Engineer: The surface our nanobody covers is a patch of two helices, nearby strands and loops on an Fe2OG dioxygenase domain-containing protein from Pseudomonadota.

The target is: MSPEAIADAIADTIAAELAEPGWCVVPNYLDAAETAGLRQECLTAHAKNTFHRAGVGRGTAEIRDEIRGDQVLWIDETTAGPALKTVLSKLEALRLSVNRHLFLGLFDVELHFAVYPSGAGYRRHLDRFQDDDRRTLTVILYLNENWSAADGGLLRFWPNQAEAALEIEPSGGTLVTFLSDRFWHEVAPAQRQRLSLTGWFRRR

The starting nanobody is: QVQLQESGGGLVQAGGSLRLSCAASGNKKGLRAMGWYRQAPGKEREFVAAILAAGFTNYADSVKGRFTISRDNAKNTVYLQMNSLKPEDTAVYYCASFGLDYWGQGTQVTVSS

Predicted complex (target, then binder):
Amino acid sequence: MSPEAIADAIADTIAAELAEPGWCVVPNYLDAAETAGLRQECLTAHAKNTFHRAGVGRGTAEIRDEIRGDQVLWIDETTAGPALKTVLSKLEALRLSVNRHLFLGLFDVELHFAVYPSGAGYRRHLDRFQDDDRRTLTVILYLNENWSAADGGLLRFWPNQAEAALEIEPSGGTLVTFLSDRFWHEVAPAQRQRLSLTGWFRRR
Amino acid sequence: QVQLQESGGGLVQAGGSLRLSCAASGNKKGLRAMGWYRQAPGKEREFVAAILAAGFTNYADSVKGRFTISRDNAKNTVYLQMNSLKPEDTAVYYCASFGLDYWGQGTQVTVSS
């Protein structure tokens, strides 16, 4: 089975889960080499002081540390390194599969690296509820190495607001993906730096 | 295997309303993503609306604001509420399961001026 055929099969499985229940967690979506390579590209860019403090709110990018404390670098596909290019290819397979099976109309993807300093978090929110109606499917790829329960930093994810959150460790190589308009989530503070590639497939 | 049966088509005056139903049975995984297509005489089949079991909806631009897709998971039934109908909405409307590529036989909608 070719790498492309494997990627397509994984994407089709994810599309089925997005149809119901609307979210999917995929451990080892990236293998160790892919994860390590992307982590290195993230850390290299961060060391060059190319990141900006993240904002909240539609269109204005107001910085509110009490709400979210991550630093971000928006991805420019034209300057992507080799590890990021591999990941972009996997995400393109996912976009095509979702469009073919679910007719979500995903047009493009916008991505950023996110770096949470020790102690930083992100309060409970919806990704599209904040009036960005183009954001349709959230994707989060974790880049951390050797994460443990003592580190904290859980993604708390509510499949149903009336119930307890699902708690997801930000272990390297894990993909979390969900419909952006309906799943409340938050990032608990961690005892160490926490790394991800985060973004959204968008409709026109 | 999924079986789809459309109903609710008919003749309606421009500006009127009509509600289509699609009763579905079979493999529950095939029912996770369902929707409607239509085909007018002499034209290619076009997407109208889709709904996921998770509740997400998508619409063709030509019907946004006028058509509403919904589903009753207990009855395995998908509905298309069509308001403010125009003569260009005249077509055979097909219910479809997107995950397994199943189609119903279609129901005729005719909008008179």

Analyst: Every structure and binding effect here comes from computation rather than measurement. Numbering runs sequentially along each chain, without an antibody scheme.

Engineer: My budget only covers edits predicted to improve binding. Does N to G at position 58 qualify?

Analyst: It doesn't; predicted binding falls sharply. In the binder's CDR2, N58 hydrogen-bonds to target R203 and the backbone of target F103. Glycine has no side chain to do that, which may be why no reliable pose emerges.

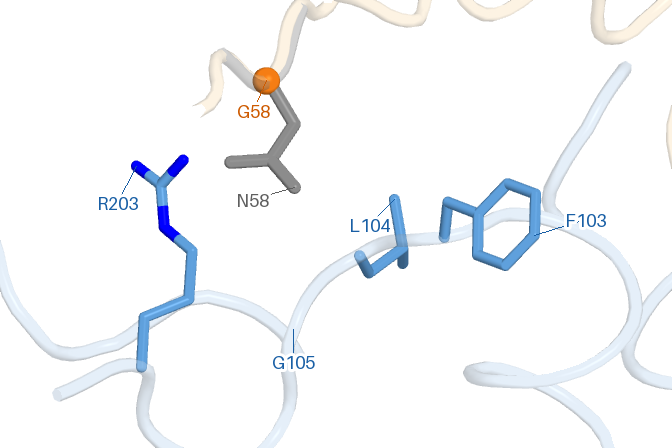
N to G at position 58 near target F103 and R203, with the old side chain gray, the new orange and the target blue. These views use one predicted model apiece and draw its polar contacts as dashes; a bond that most other predictions lack is treated as absent in the text.

Engineer: Would G to D at position 55 help or hurt?

Analyst: Hurt badly, the predictions say. Binder G55 only grazes target R182. Aspartate could in principle pair with arginine, yet the placement becomes uncertain. Perhaps this loop needs glycine's small size or backbone freedom.

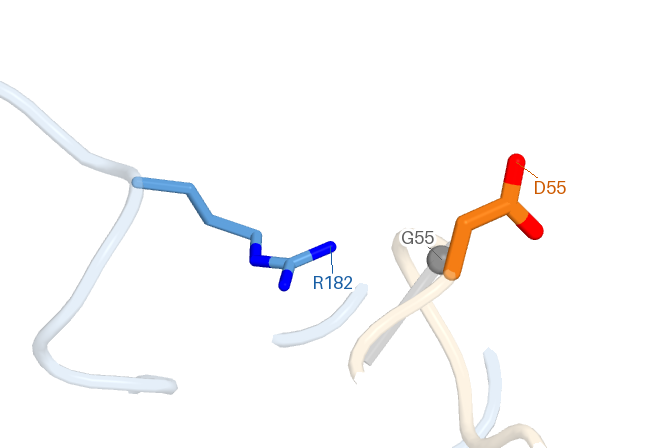
G to D at position 55 beside target R182.

Engineer: What's F to L at position 56 likely to do?

Analyst: Likely little to predicted binding, but the pose changes. Binder F56 rests against target L104, T136, L179 and R203, whereas L56 meets target I10 and T13. Leucine is therefore no like-for-like replacement, and the starting design remains the current lead.

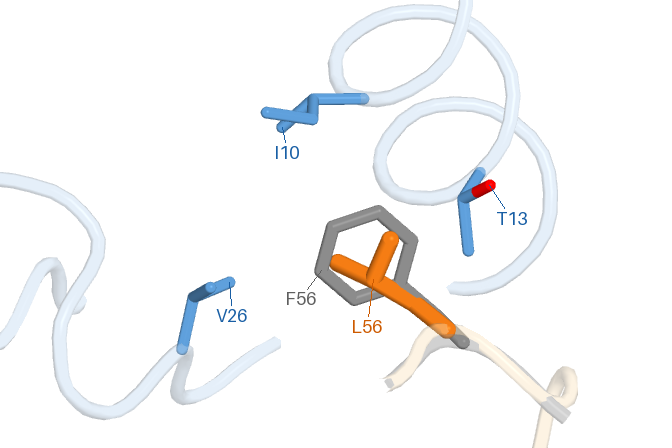
F to L at position 56 with target I10, T13 and V26.

Engineer: Is F to I at position 56 worth funding?

Analyst: No; expected binding drops steeply, with no dependable pose. Like leucine, isoleucine fails to preserve the original arrangement, suggesting that the patch around target L104 and L179 prefers a broad ring.

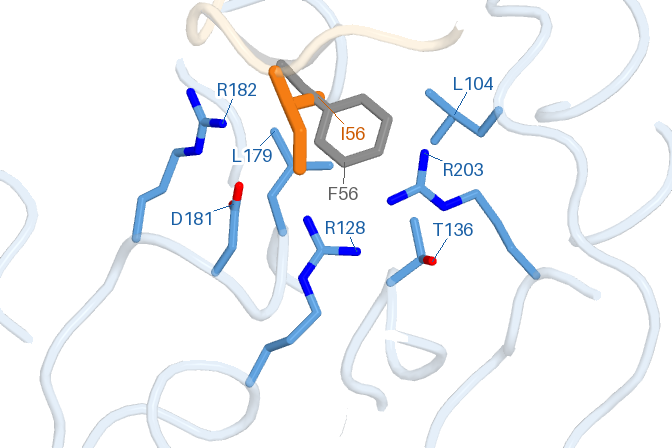
F to I at position 56 near target L104, T136 and L179.

Engineer: Would L to N at position 52, G to E at 55 and F to T at 56 help or hurt together?

Analyst: Hurt severely, as modelled, and the pose is unresolved. Binder L52 lies against target A19, L102 and L179, so this design makes two hydrophobic contact residues polar while also replacing the glycine. Any of the three could be responsible.

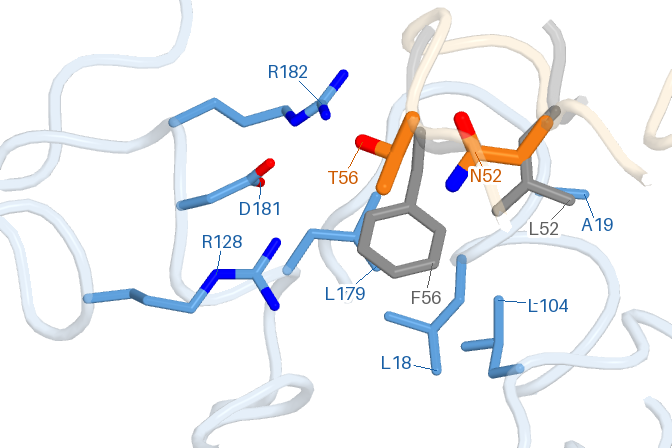
L to N at position 52 and F to T at 56 near target A19, L104 and L179.

Engineer: What are A to S at position 54 and F to K at 98 likely to do?

Analyst: Likely diminish binding, and the predicted placement is unreliable. Binder A54 uses its backbone to hydrogen-bond with target A19 and R182, while F98 in CDR3 leans on target H101. Serine could keep backbone bonds and lysine gives up a ring, but their effects can't be separated.

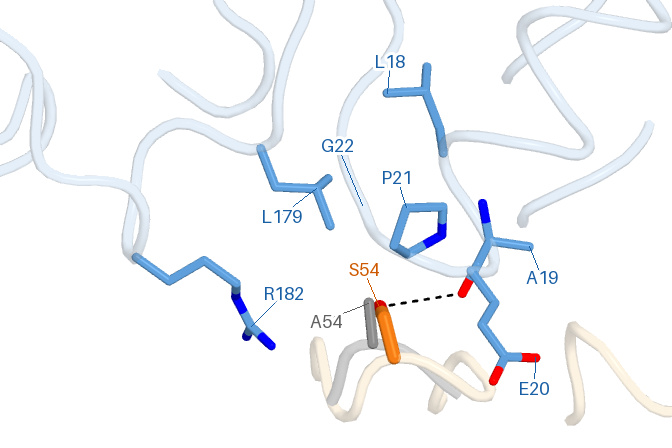
A to S at position 54 near target A19 and R182.

Engineer: Does L to A at position 52 earn a share of the budget?

Analyst: It doesn't; computed binding plunges and no convincing pose remains. Alanine is probably too short to fill the space between target A19, L102 and L179.

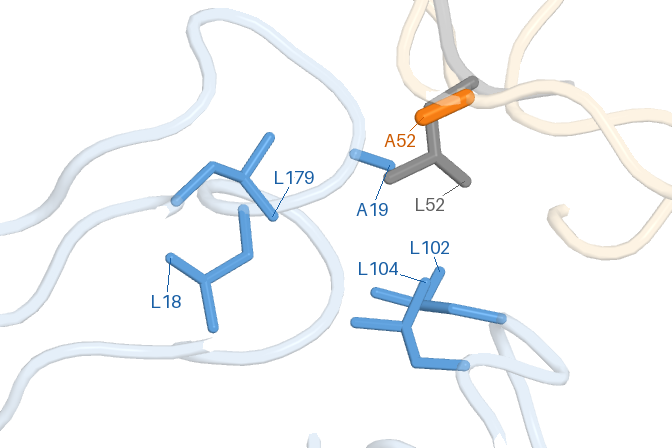
L to A at position 52 among target A19, L102 and L179.

Engineer: Would L to M at position 52 with G to R at 55 help or hurt?

Analyst: Hurt greatly, by prediction, with no settled pose. Methionine stays hydrophobic but changes shape, and arginine brings bulk and positive charge near target R182. Replacing binder G55 was costly alone, so methionine may not be at fault.

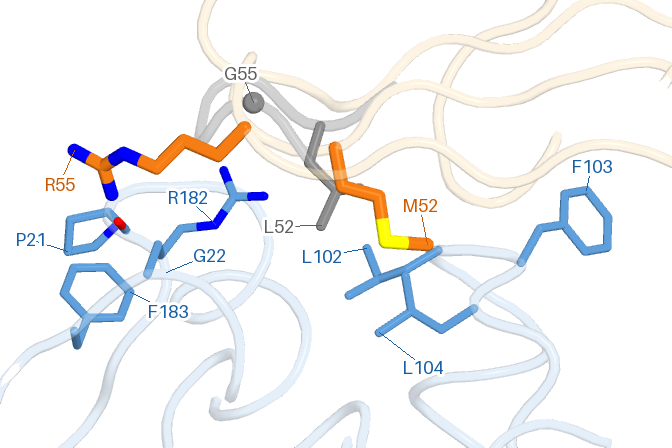
L to M at position 52 and G to R at 55 near target L102 and R182.

Engineer: What's F to H at position 98 likely to do?

Analyst: Likely nothing much to predicted binding. Binder H98 keeps the contact with target H101 and adds target F103, so another ring seems tolerated. The current lead is unchanged.

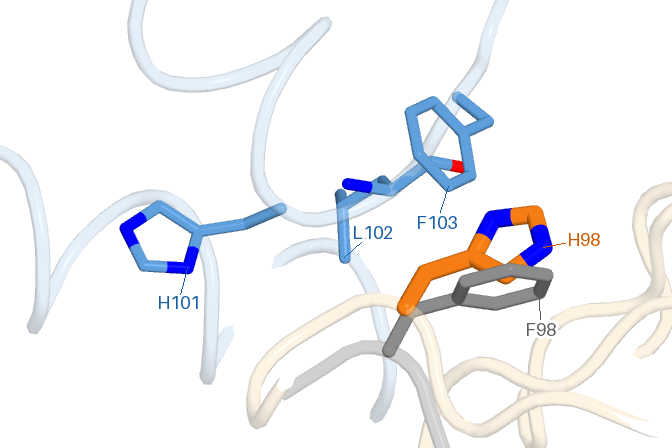
F to H at position 98 with target H101 and F103.

Engineer: Does M to V at position 34 qualify for funding?

Analyst: It qualifies; predicted binding goes up, making this the current lead. In CDR1, M34 has no lasting target contact, and V34 just brushes target F103. Binder R32 even loses its hydrogen bonds to the backbone of target A16 and E20. The contacts don't explain the gain.

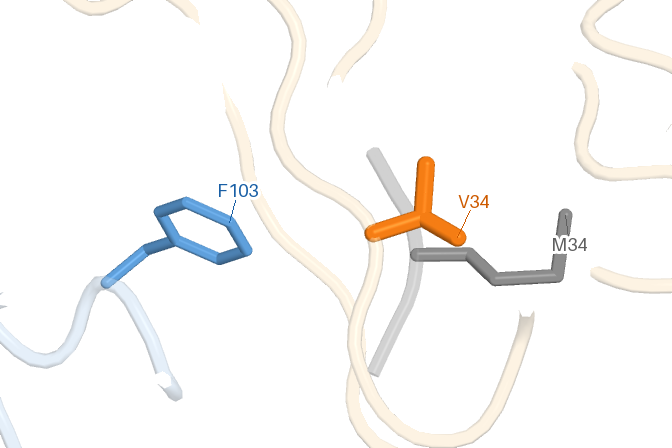
M to V at position 34 near target F103.

Engineer: Would A to N at position 54 help or hurt?

Analyst: Help a great deal, according to the predictions, so it joins V34 in the current lead. Binder N54 keeps alanine's backbone bonds, and its side chain adds hydrogen bonds to the backbone of target L18 and A19. An amide plausibly suits the free carbonyls where that helix ends. Binder N58 also gains contact with target L104, and binder A96 with target F103, though L52 loses target L179.

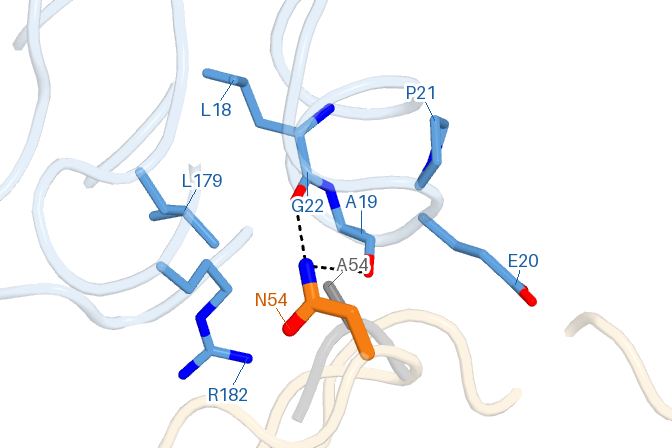
A to N at position 54 with target L18, A19 and R182.

Engineer: What are F to Y at position 56 and L to K at 100 likely to do?

Analyst: Likely enhance predicted binding, and both carry forward. Binder Y56 retains a ring against target L104, L179 and R182, though contacts with target T136 and D181 fade. Neither residue at binder position 100 touches the target consistently here. Binder N54 gains a hydrogen bond to the backbone of target P21, while N58 lets go of target L104. Neither edit can take sole credit.

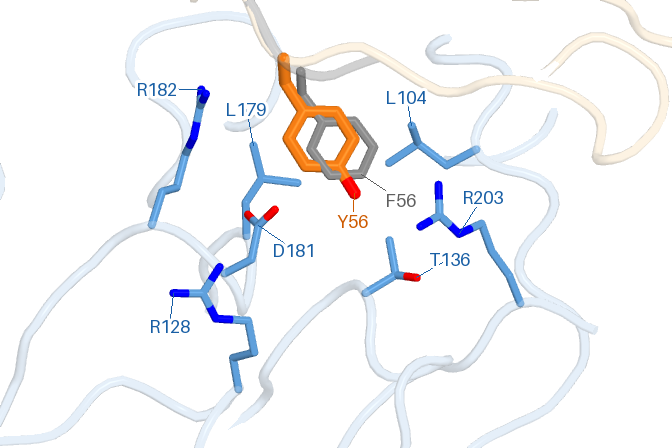
F to Y at position 56 with target L104, L179 and R182.

Engineer: Should the budget go to L to V at position 52?

Analyst: No; modelled binding falls a long way. Valine still touches target A19 and L102, but binder N54 loses its bond to target P21, and binder Y56 trades target L179 and R182 for R203. The shorter side chain may shift how the whole loop sits.

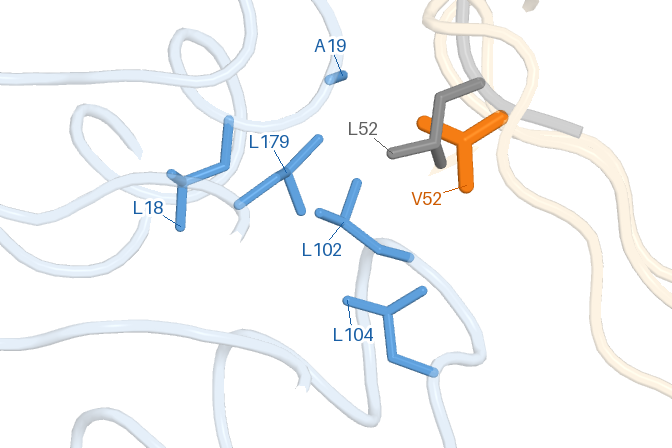
L to V at position 52 with target A19 and L102.

Engineer: Would F to Y at position 98 help or hurt?

Analyst: Neither, really, in the predictions, so the current lead stands. Binder F98 now touches target A15, A16, H101 and L102. Tyrosine keeps the last two and hydrogen-bonds to the backbone of A16. Binder K64 also approaches the like-charged target R203, possibly offsetting that bond.

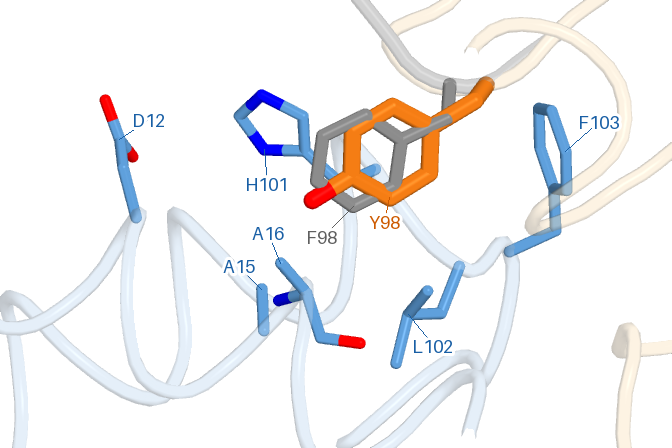
F to Y at position 98 with target A16, H101 and L102.

Engineer: What are K to R at position 29, A to V at 96 and F to Y at 98 likely to do?

Analyst: Likely enhance computed binding, and all three enter the current lead. Binder Y98 bonds to target A16 again, but it was neutral alone, so the other edits or the combination seem to matter. Binder position 29 makes no regular contact before or after. V96 offers more hydrophobic surface than alanine to target F103, a plausible but unisolated contribution. Binder N58 also regains target L104.

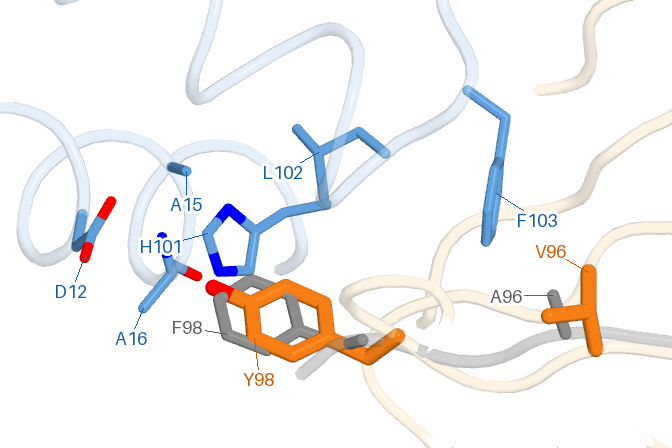
A to V at position 96 and F to Y at 98 with target A16, H101 and F103.

Engineer: Do V to E at position 96 and D to L at 101 merit funding?

Analyst: They don't; predicted binding drops heavily and the pose becomes doubtful. Glutamate puts charge where binder V96 meets the ring of target F103, and leucine removes binder D101's salt bridge with target R100. Either could account for it.

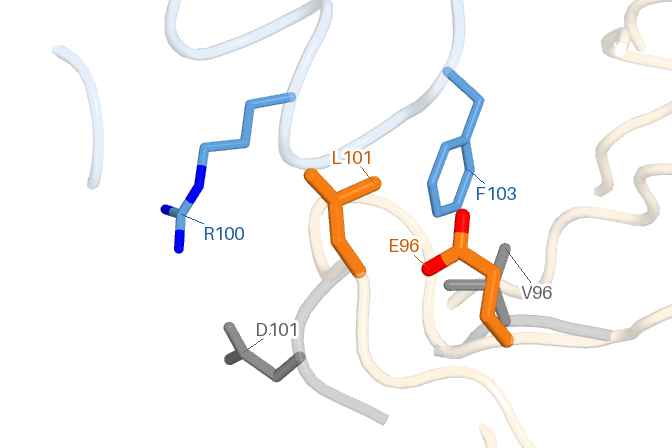
V to E at position 96 and D to L at 101 near target F103 and R100.

Engineer: Would A to R at position 53, N to S at 54 and V to A at 96 help or hurt?

Analyst: Hurt substantially, as predicted. Binder R53 touches target E20, as alanine does, without forming a salt bridge. S54 still bonds to target A19 but loses asparagine's bonds to target L18, P21 and R182. A96 still meets target F103, but binder F47 no longer does. The thinner bonding at position 54 is a reasonable suspect, though the edits are confounded.

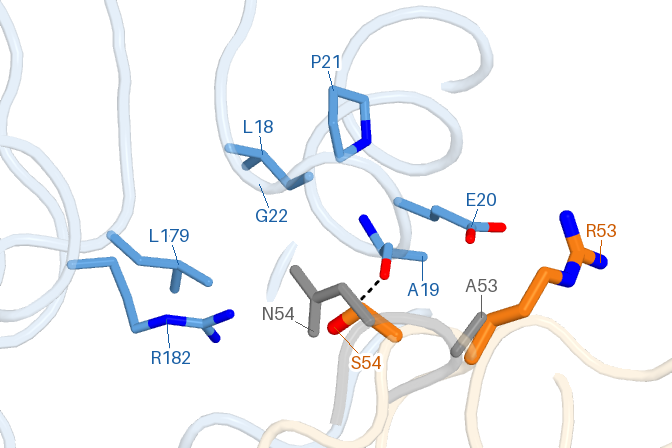
A to R at position 53 and N to S at 54 with target A19, E20 and P21.

Engineer: Which design is best overall?

Analyst: The current lead, with R29, V34, N54, Y56, V96, Y98 and K100. It is predicted to bind far better than the start, with a confidently modelled interface.

Its sequence is: QVQLQESGGGLVQAGGSLRLSCAASGNKRGLRAVGWYRQAPGKEREFVAAILANGYTNYADSVKGRFTISRDNAKNTVYLQMNSLKPEDTAVYYCVSYGKDYWGQGTQVTVSS

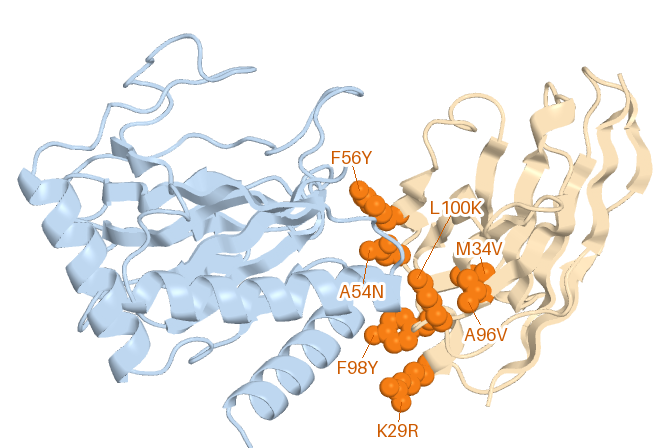
The final complex, with the target pale blue, the binder pale orange and side chains that differ from the start as orange spheres.

Engineer: What does this target want from a binder?

Analyst: The predictions favor a closely fitted CDR2: leucine at 52 against target A19 and L102, glycine at 55, and an aromatic ring at 56 over target L104 and L179. They favor asparagines at 54 and 58 to hydrogen-bond with the target's backbone, and 54 gives the clearest single-edit gain.

Target F103 sits among binder A33, Y37, F47, A50 and V96, a largely hydrophobic cradle. Binder position 98 accepts several rings beside target H101, and binder D101 supplies a salt bridge to target R100. Valine at 34 is favored for unclear reasons.

The predictions argue against shortening 52, putting charge at 55, or removing the ring at 56 or the amide at 58. Charging 96 and losing the acid at 101 also look risky, though that evidence comes only from the pair.